Antibody recognition of the LktB peptidase C39 domain

The target is the peptidase C39 domain of LktB, the leukotoxin translocation ATP-binding protein of Mannheimia haemolytica.

Target sequence: MEANHQRNDLGLVALTMLAQYHNISLNPEEIKHKFDLDGKGLSLTSWLLAAKSLALKAKHIKKEISRLHLVNLPALVWQDNGKHFLLVKVDTDNNRYLTYNLEQDAPQILSQDEFEACYQGQLILV

The site combines a largely hydrophobic strand surface with neighbouring helices and loops. The binder is an antibody Fv, numbered sequentially along each chain.

Starting design: VH: QVQLVQSGAEVKKPGASVKVSCKASGYTFLGHFMNWVRQAPGQGLEWMGEIFPLFGIIYYDEKFQGRVTMTRDTSISTAYMELSRLRSDDTAVYYCARGTTHSGEGLEYWGQGTTVTVSS VL: DIQMTQSPSFLSASVGDRVTITCRASQSNYLGFAWYQQKPEKAPKRLIYKVSTLQSGVPSRFSGSGSGTEFTLTISSLQPEDFATYYCQQDGITTYTFGQGTKLEIK

Folding the sequences together gives this model.
């Protein structure tokens, strides 16, 4: 029950993976205790504060799909519904997006329609 | 300075396997695809596959599917390519090569190459 | 599978000549397109990426152009150090494809 609840906070999952990317260990329970104040997972603000506490240089930006080819990847795609994922490669000319699905722990190639259906224009760069 | 340093030359018999290493330095290893490309004597470049070290995302060229295994050890920033059931036409120089953080920019940095000779 | 066909396979030219190497792709769904130079017993060196962007440190006599399925590398005034084999390469979303190469020799 507790393990499944923690796996459902994809913000915390992403933070753990991106910290590892920068050779930073974190204690997920300590981060959750300190920054998940209402128990509903990390908000965008709490995520950025948690990253800062780990000395990760995270930047929240808004970026239109047509300009995603200009972004340094990988980047975290932030979703208001909590279904965050990682963007790994972008092919805007052929309408294909290589992503990493954090729930399924697997890569996916999304079509334009699939990507547009979920992308809200928000990225976190680390 | 970005550097890709590969393991030394190998001589193998048909039916054996070879594992080539590529040690990366001067950049964030986990965040770039690592590619493997081979070149038989007098022949062109042949892409074998790529791995994204952070997630272990792997894509192989269809020609090598089932014989190639790409792995990495994130603790020493090293990528590996293993080719099994070697044949004489697997004799080649094997390169590791790294892409960029932007999609579609090709292979910016290359290792020095590892010569693998398969002979009976 | 995407196929890349370079022409010519061999080119003999003199210092000072303008040379053109063409690469034709079987499909137009590329993510990116690059050109490489390779000298004997050396790893390839990227010259051009994203069709026409010159790699830093590559002389301006090299240029790339093209769209759709046809791409061209041009050397405007051939120099002695330019004798090498040249490869085109197309980026897919999960694959890379090289042309068969063009060997450029001194006449």
């Amino acid at each position: 029950m507790e393990a499944n609840h923690q796996r459902n906070d994809l913000g915390l999952v992403a933070l753990t993976m991106l910290a590892q990317y920068h050779n930073i260990s974190l204690n997920p329970e300590e981060i959750k205790h300190k920054f998940d104040l209402d128990g509903k997972g990390l908000s965008l603000t709490s995520w950025l504060l948690a990253a800062k506490s780990l000395a990760l240089k995270a930047k929240h930006i808004k970026k239109e799909i047509s300009r995603l080819h200009l972004v340094n990847l990988p980047a975290l795609v932030w979703q208001d519904n909590g279904k965050h994922f990682l963007l790994v490669k972008v092919d805007t000319d052929n309408n294909r997006y290589l992503t990493y699905n954090l729930e399924q722990d697997a890569p996916q190639i999304l079509s334009q329609d699939e990507f547009e259906a979920c992308y809200q224009g928000q990225l976190i760069l680390v | 300075q970005v550097q890709l340093v590969q393991s030394g030359a190998e001589v193998k018999k048909p039916g054996a396997s070879v594992k080539v290493s590529c040690k990366a330095s001067g950049y964030t290893f986990l965040g770039h695809f690592m590619n493997w490309v081979r070149q038989a004597p007098g022949q062109g470049l042949e892409w074998m596959g790529e791995i994204f070290p952070l997630f272990g995302i792997i894509y192989y060229d269809e020609k090598f599917q089932g014989r190639v295994t790409m792995t990495r050890d994130t603790s020493i920033s090293t990528a590996y390519m293993e080719l099994s059931r070697l044949r004489s036409d697997d004799t080649a120089v094997y390169y590791c090569a790294r892409g960029t953080t932007h999609s579609g920019e090709g292979l910016e940095y290359w290792g020095q190459g590892t010569t693998v000779t398969v002979s009976s | 599978d995407i196929q890349m066909t370079q022409s010519p396979s061999f080119l003999s030219a003199s210092v000072g000549d303008r040379v053109t190497i063409t690469c034709r792709a079987s499909q137009s769904n590329y993510l990116g397109f690059a050109w490489y130079q390779q000298k004997p017993e050396k790893a390839p060196k990227r010259l051009i990426y994203k069709v026409s962007t010159l790699q830093s440190g590559v002389p301006s006599r090299f240029s790339g152009s093209g769209s759709g399925t046809e791409f061209t590398l041009t050397i405007s005034s051939l120099q002695p150090e330019d004798f090498a084999t040249y490869y085109c390469q197309q980026d897919g979303i999960t694959t890379y494809t090289f042309g068969q190469g063009t060997k450029l020799e001194i006449k």

At the outset, heavy-chain CDR-H1 rests against target Tyr21, CDR-H2 covers a patch that includes target Met17, Pro74, Leu86, Val88 and Tyr100, and CDR-H3 meets target Asn72, Leu73 and Val90. The light chain lies over the target segment from Lys89 to Leu98. All structures and binding outcomes here are predictions, with no experimental measurements behind them. Each mutant is made from, and compared with, the best design so far, called the parent.

1. With heavy-chain S103A and light-chain I93L, computed binding stays about the same. Ala103 lacks the serine hydroxyl but hydrogen-bonds to target Val90 through its backbone and touches Asp91. Light-chain Leu93 reaches more of the target strands, while heavy-chain Phe33 loses target Val88 and light-chain Asn29 loses its bond to target Asn94. Gains and losses may cancel, and neither substitution is kept.

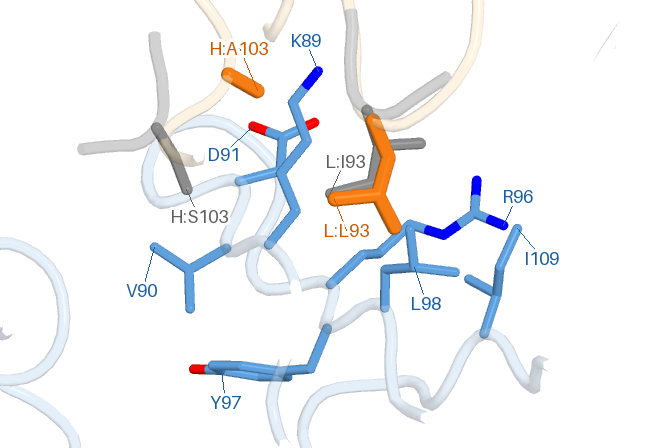
Light-chain I93L and heavy-chain S103A beside target Lys89, Val90, Asp91 and Leu98, with old side chains gray, new ones orange and target residues blue. Each close-up shows one of several predicted models, with close polar atoms joined by dashes; some don't hold up in repeat predictions, and the text doesn't count them.

2. Heavy-chain T101N makes computed binding go up. In CDR-H3, threonine hydrogen-bonds to the target loop at Asn72 and Leu73. Asparagine still touches Leu73 but bonds instead to the backbone of target Val88, while its own backbone pairs with that of Val90. An amide is well suited to exposed peptide groups, and anchoring on this strand probably accounts for the gain. This mutant becomes the parent.

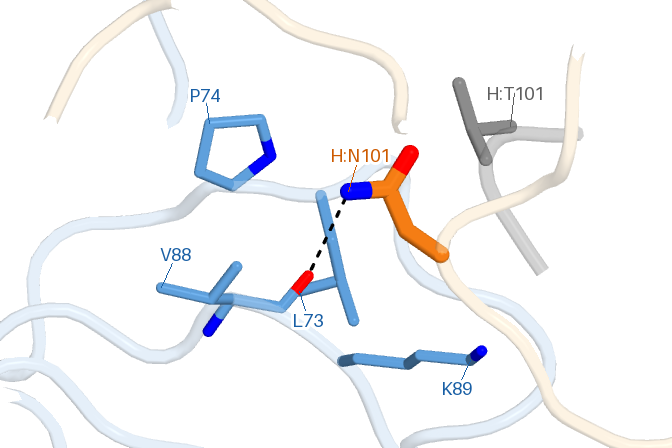
Heavy-chain T101N near target Leu73, Pro74, Val88 and Lys89, with the old binder laid onto the new pose.

3. Heavy-chain S103G leaves computed binding essentially level. Glycine preserves the backbone bond to target Val90, which needs no side chain, but gives up the contact with Asp91. Elsewhere, heavy-chain Leu30 and Leu54 reach target Gln20, while the binder's Phe33 and Phe52 lose some packing. The serine side chain appears dispensable, but the parent is retained.

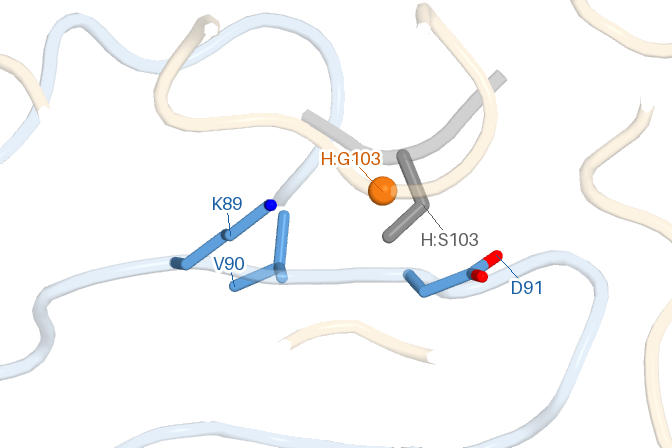
Heavy-chain S103G beside target Lys89, Val90 and Asp91.

4. The mutant combining heavy-chain L54F and S103G is expected to be a weaker binder. In CDR-H2, Leu54 touches target Tyr21, and the larger phenylalanine adds Met17 and Gln20. However, heavy-chain Phe55 loses target Met17, heavy-chain Tyr59 loses target Leu98, and Gly103 again forgoes target Asp91. Since S103G alone is neutral, one reading is that the adjacent rings at 54 and 55 compete for space. Both substitutions are dropped.

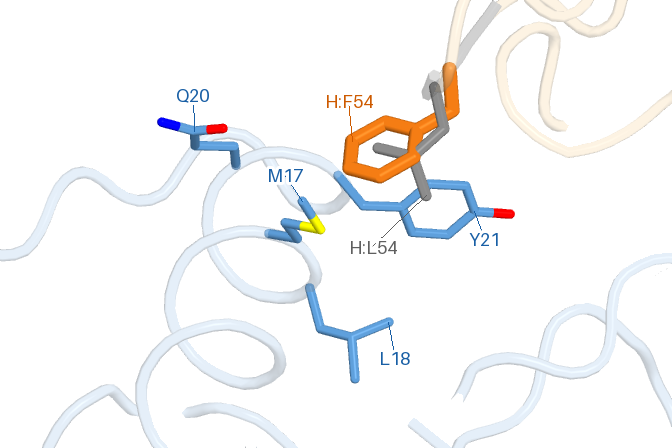
Heavy-chain L54F with target Met17, Leu18, Gln20 and Tyr21.

5. When heavy-chain T28F and F55W are joined by light-chain G32N, computed binding goes down. Phe28 meets target Tyr21 as threonine does. Trp55 keeps the phenylalanine's partners and adds target Pro74 and Val88, and Asn32 bonds to target Asp91 where glycine has no steady contact. The light chain loses a backbone bond to target Asn94 and a contact with Tyr97, but the contacts do not clearly explain the decline. The parent stands.

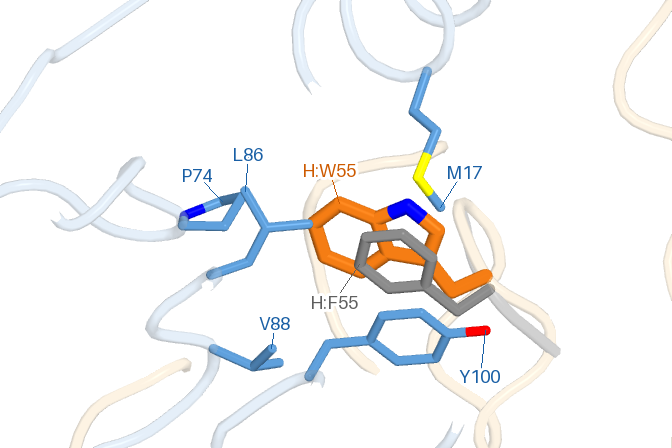
Heavy-chain F55W among target Met17, Pro74, Leu86, Val88 and Tyr100.

6. Heavy-chain L54I, Y59F and S103K together send computed binding sharply down. Ile54 and Phe59 keep their respective target partners, Tyr21 and Leu98. Lys103 forms a salt bridge with target Asp91, but both it and heavy-chain Asn101 lose their backbone pairing with target Val90. Accommodating the long lysine may pull CDR-H3 off the strand, although its effect is not isolated. None of the three is kept.

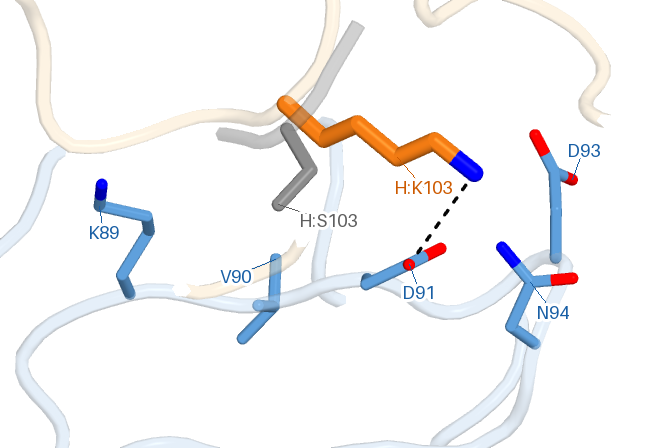
Heavy-chain S103K near target Lys89, Val90, Asp91, Asp93 and Asn94.

7. Light-chain I93L on its own makes little difference to computed binding. In CDR-L3, leucine covers much the same target surface as its isomer, including Lys89, Arg96, Leu98 and Ile109, losing Val90 and adding a backbone bond to Asp91. Nearby light-chain backbone bonds also rearrange. Either aliphatic shape seems to fit, and the parent is unchanged.

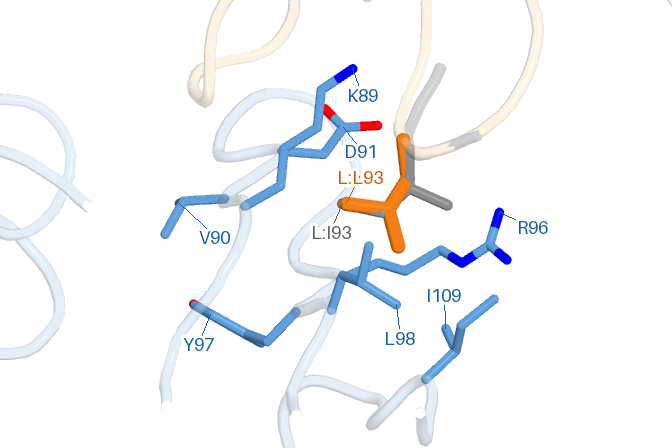
Light-chain I93L with target Lys89, Asp91, Arg96, Leu98 and Ile109.

8. With heavy-chain F55S and N101F, the mutant is expected to be a far weaker binder. It cannot be placed reliably on the target, so its contacts are unknown. In the parent, Phe55 covers target Met17, Leu86 and Tyr100, which a small polar serine could hardly do, and Asn101 offers an amide that phenylalanine lacks. Either loss could be responsible, and the pair is discarded.

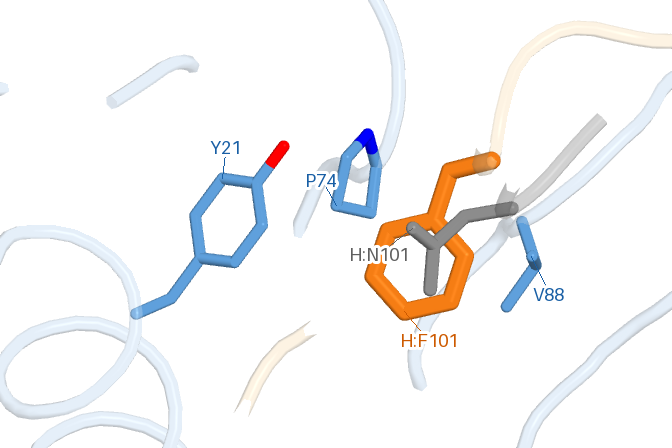
Heavy-chain N101F near target Tyr21, Pro74 and Val88, with the old binder laid onto the new pose.

9. For heavy-chain T28F and L30F with light-chain I93L, computed binding goes down. Both CDR-H1 positions keep target Tyr21, with Phe28 also reaching target His22 and Phe30 target Gln20. The pose shifts, however: Leu93 covers less of the strands, and heavy-chain Asn101 loses target Leu73 and its bond to Val88. As I93L alone is neutral, the bulky rings may be levering the antibody out of position. The parent remains.

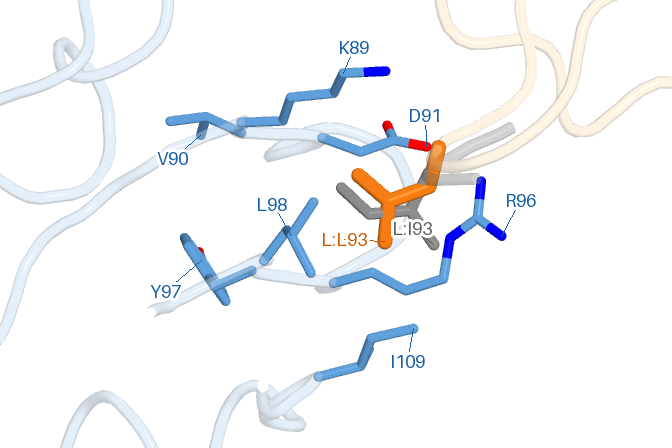
Light-chain I93L beside target Lys89, Val90, Arg96 and Leu98.

10. Pairing light-chain Y30K with I93L nudges computed binding up slightly. In CDR-L1, Lys30 keeps the backbone bond to target Asn94 and loses the tyrosine's contact with Asp93, while Leu93 has the same partners as isoleucine. A positive charge may suit the neighbourhood of target Asp91 and Asp93, but no salt bridge appears, and the contacts leave this small gain unexplained. Both substitutions pass into the new parent.

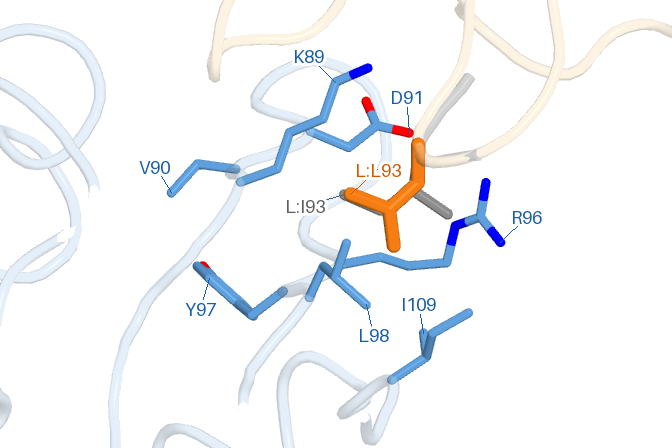
Light-chain I93L against target Lys89, Asp91, Tyr97, Leu98 and Ile109.

11. Heavy-chain T100S and H102R give a mutant expected to be a weaker binder. Position 100 only grazes target Lys89 with either side chain. Arg102 keeps the histidine's bond to the target Val71 backbone and adds one to that of His69, but no longer lies against Leu73. A ring may serve this spot better than a flexible charged chain, though T100S could also contribute. Neither is carried forward.

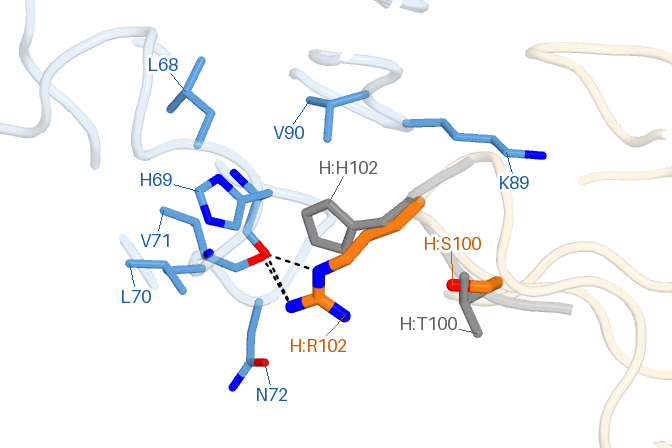
Heavy-chain H102R and T100S near target His69, Val71, Asn72 and Lys89.

12. After heavy-chain I57L and light-chain N29Y, computed binding is about where it was. Leu57 retains target Pro107 but loses Tyr100. Tyr29, replacing an asparagine with no steady contact, touches target Asn94 and hydrogen-bonds to Arg96. The changes may offset each other, or both may matter little. The parent is kept.

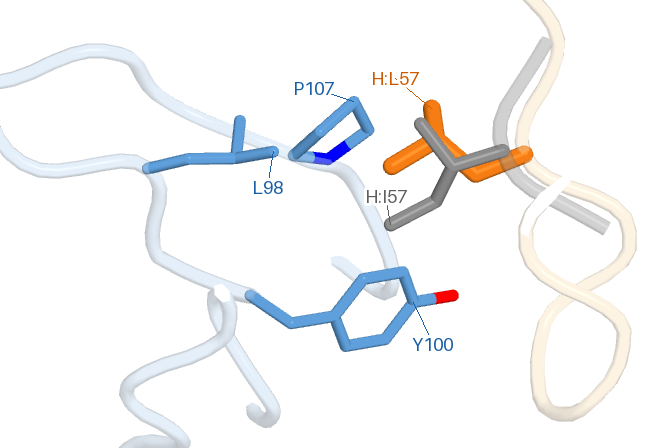
Heavy-chain I57L with target Leu98, Tyr100 and Pro107.

13. The mutant bearing heavy-chain L54F, F55L and H102Y is expected to be a stronger binder. Phe54 extends from target Tyr21 to Met17, Leu18 and Pro74, while the smaller Leu55 releases target Met17 and Val88 but holds Leu86 and Tyr100. Tyr102 reproduces the histidine's contacts with target His69, Val71 and Leu73. Comparison with mutant 4 suggests that a ring at 54 fits once its neighbour shrinks, although no single substitution can be credited. All three enter the parent.

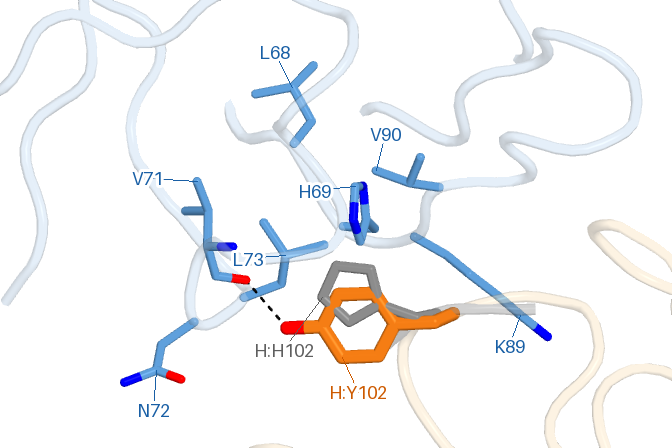
Heavy-chain H102Y beside target His69, Val71, Asn72 and Leu73.

14. With heavy-chain T28M and L55E and light-chain K30H, computed binding goes down steeply. Met28 adds target His22 to its contact with Tyr21, and His30 hydrogen-bonds to target Asp93 and Asn94. Glu55 bonds to target Tyr100 and touches Met17, but loses Leu86 and sits close to the like charge of Asp105; heavy-chain Phe54 also loses target Pro74. A carboxylate on a hydrophobic patch beside an aspartate is the likeliest cause. These substitutions are not adopted.

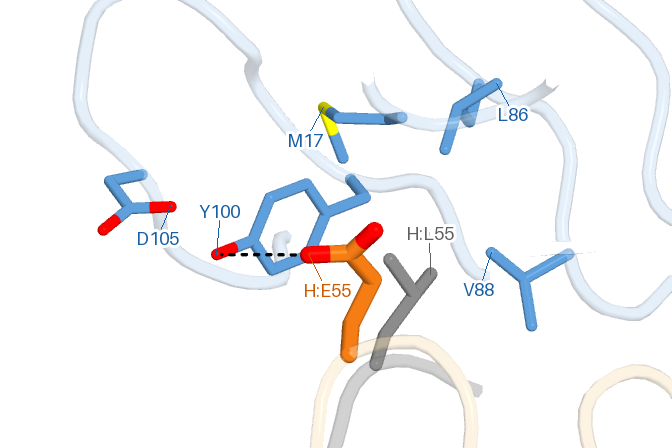
Heavy-chain L55E among target Met17, Leu86, Val88, Tyr100 and Asp105.

The best design overall is mutant 13, which carries heavy-chain L54F, F55L, T101N and H102Y with light-chain Y30K and I93L. It is expected to be a far stronger binder than the starting design, and its interface is modelled with confidence.

Final design: VH: QVQLVQSGAEVKKPGASVKVSCKASGYTFLGHFMNWVRQAPGQGLEWMGEIFPFLGIIYYDEKFQGRVTMTRDTSISTAYMELSRLRSDDTAVYYCARGTNYSGEGLEYWGQGTTVTVSS VL: DIQMTQSPSFLSASVGDRVTITCRASQSNKLGFAWYQQKPEKAPKRLIYKVSTLQSGVPSRFSGSGSGTEFTLTISSLQPEDFATYYCQQDGLTTYTFGQGTKLEIK

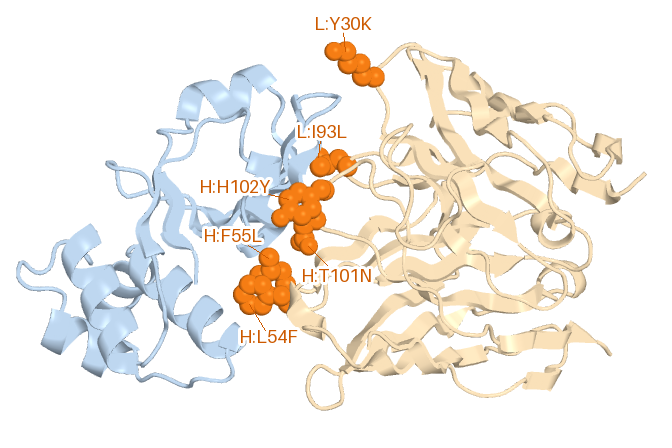
The whole final complex, with the target pale blue, the binder pale orange and the side chains that differ from the start as orange spheres.

The predictions favor a binder that hydrogen-bonds to the target backbone at Val88 and Val90. Asparagine at heavy-chain 101 is the only gain traced to a single substitution. It is supported by a small residue at 103, where serine, alanine and glycine all appear tolerated, and by a ring at 102 that lies against target His69 and Leu73.

They also favor hydrophobic cover from target Tyr21 across to Tyr100, supplied by heavy-chain Phe33, Phe52 and Ile57 and by one phenylalanine and one leucine at 54 and 55, in that order in the best design. Light-chain 93 suits either leucine or isoleucine against target Lys89, Arg96 and Leu98, and lysine at light-chain 30 may help slightly.

The features to avoid are inferred from mutants with several substitutions. On the heavy chain they are serine or glutamate at 55, rings at both 54 and 55, extra bulk at 28, 30 or 55, phenylalanine at 101, and long cationic side chains at 102 or 103. In these models, added contacts, even a salt bridge, do not make up for disturbing the bonds between CDR-H3 and the target strand.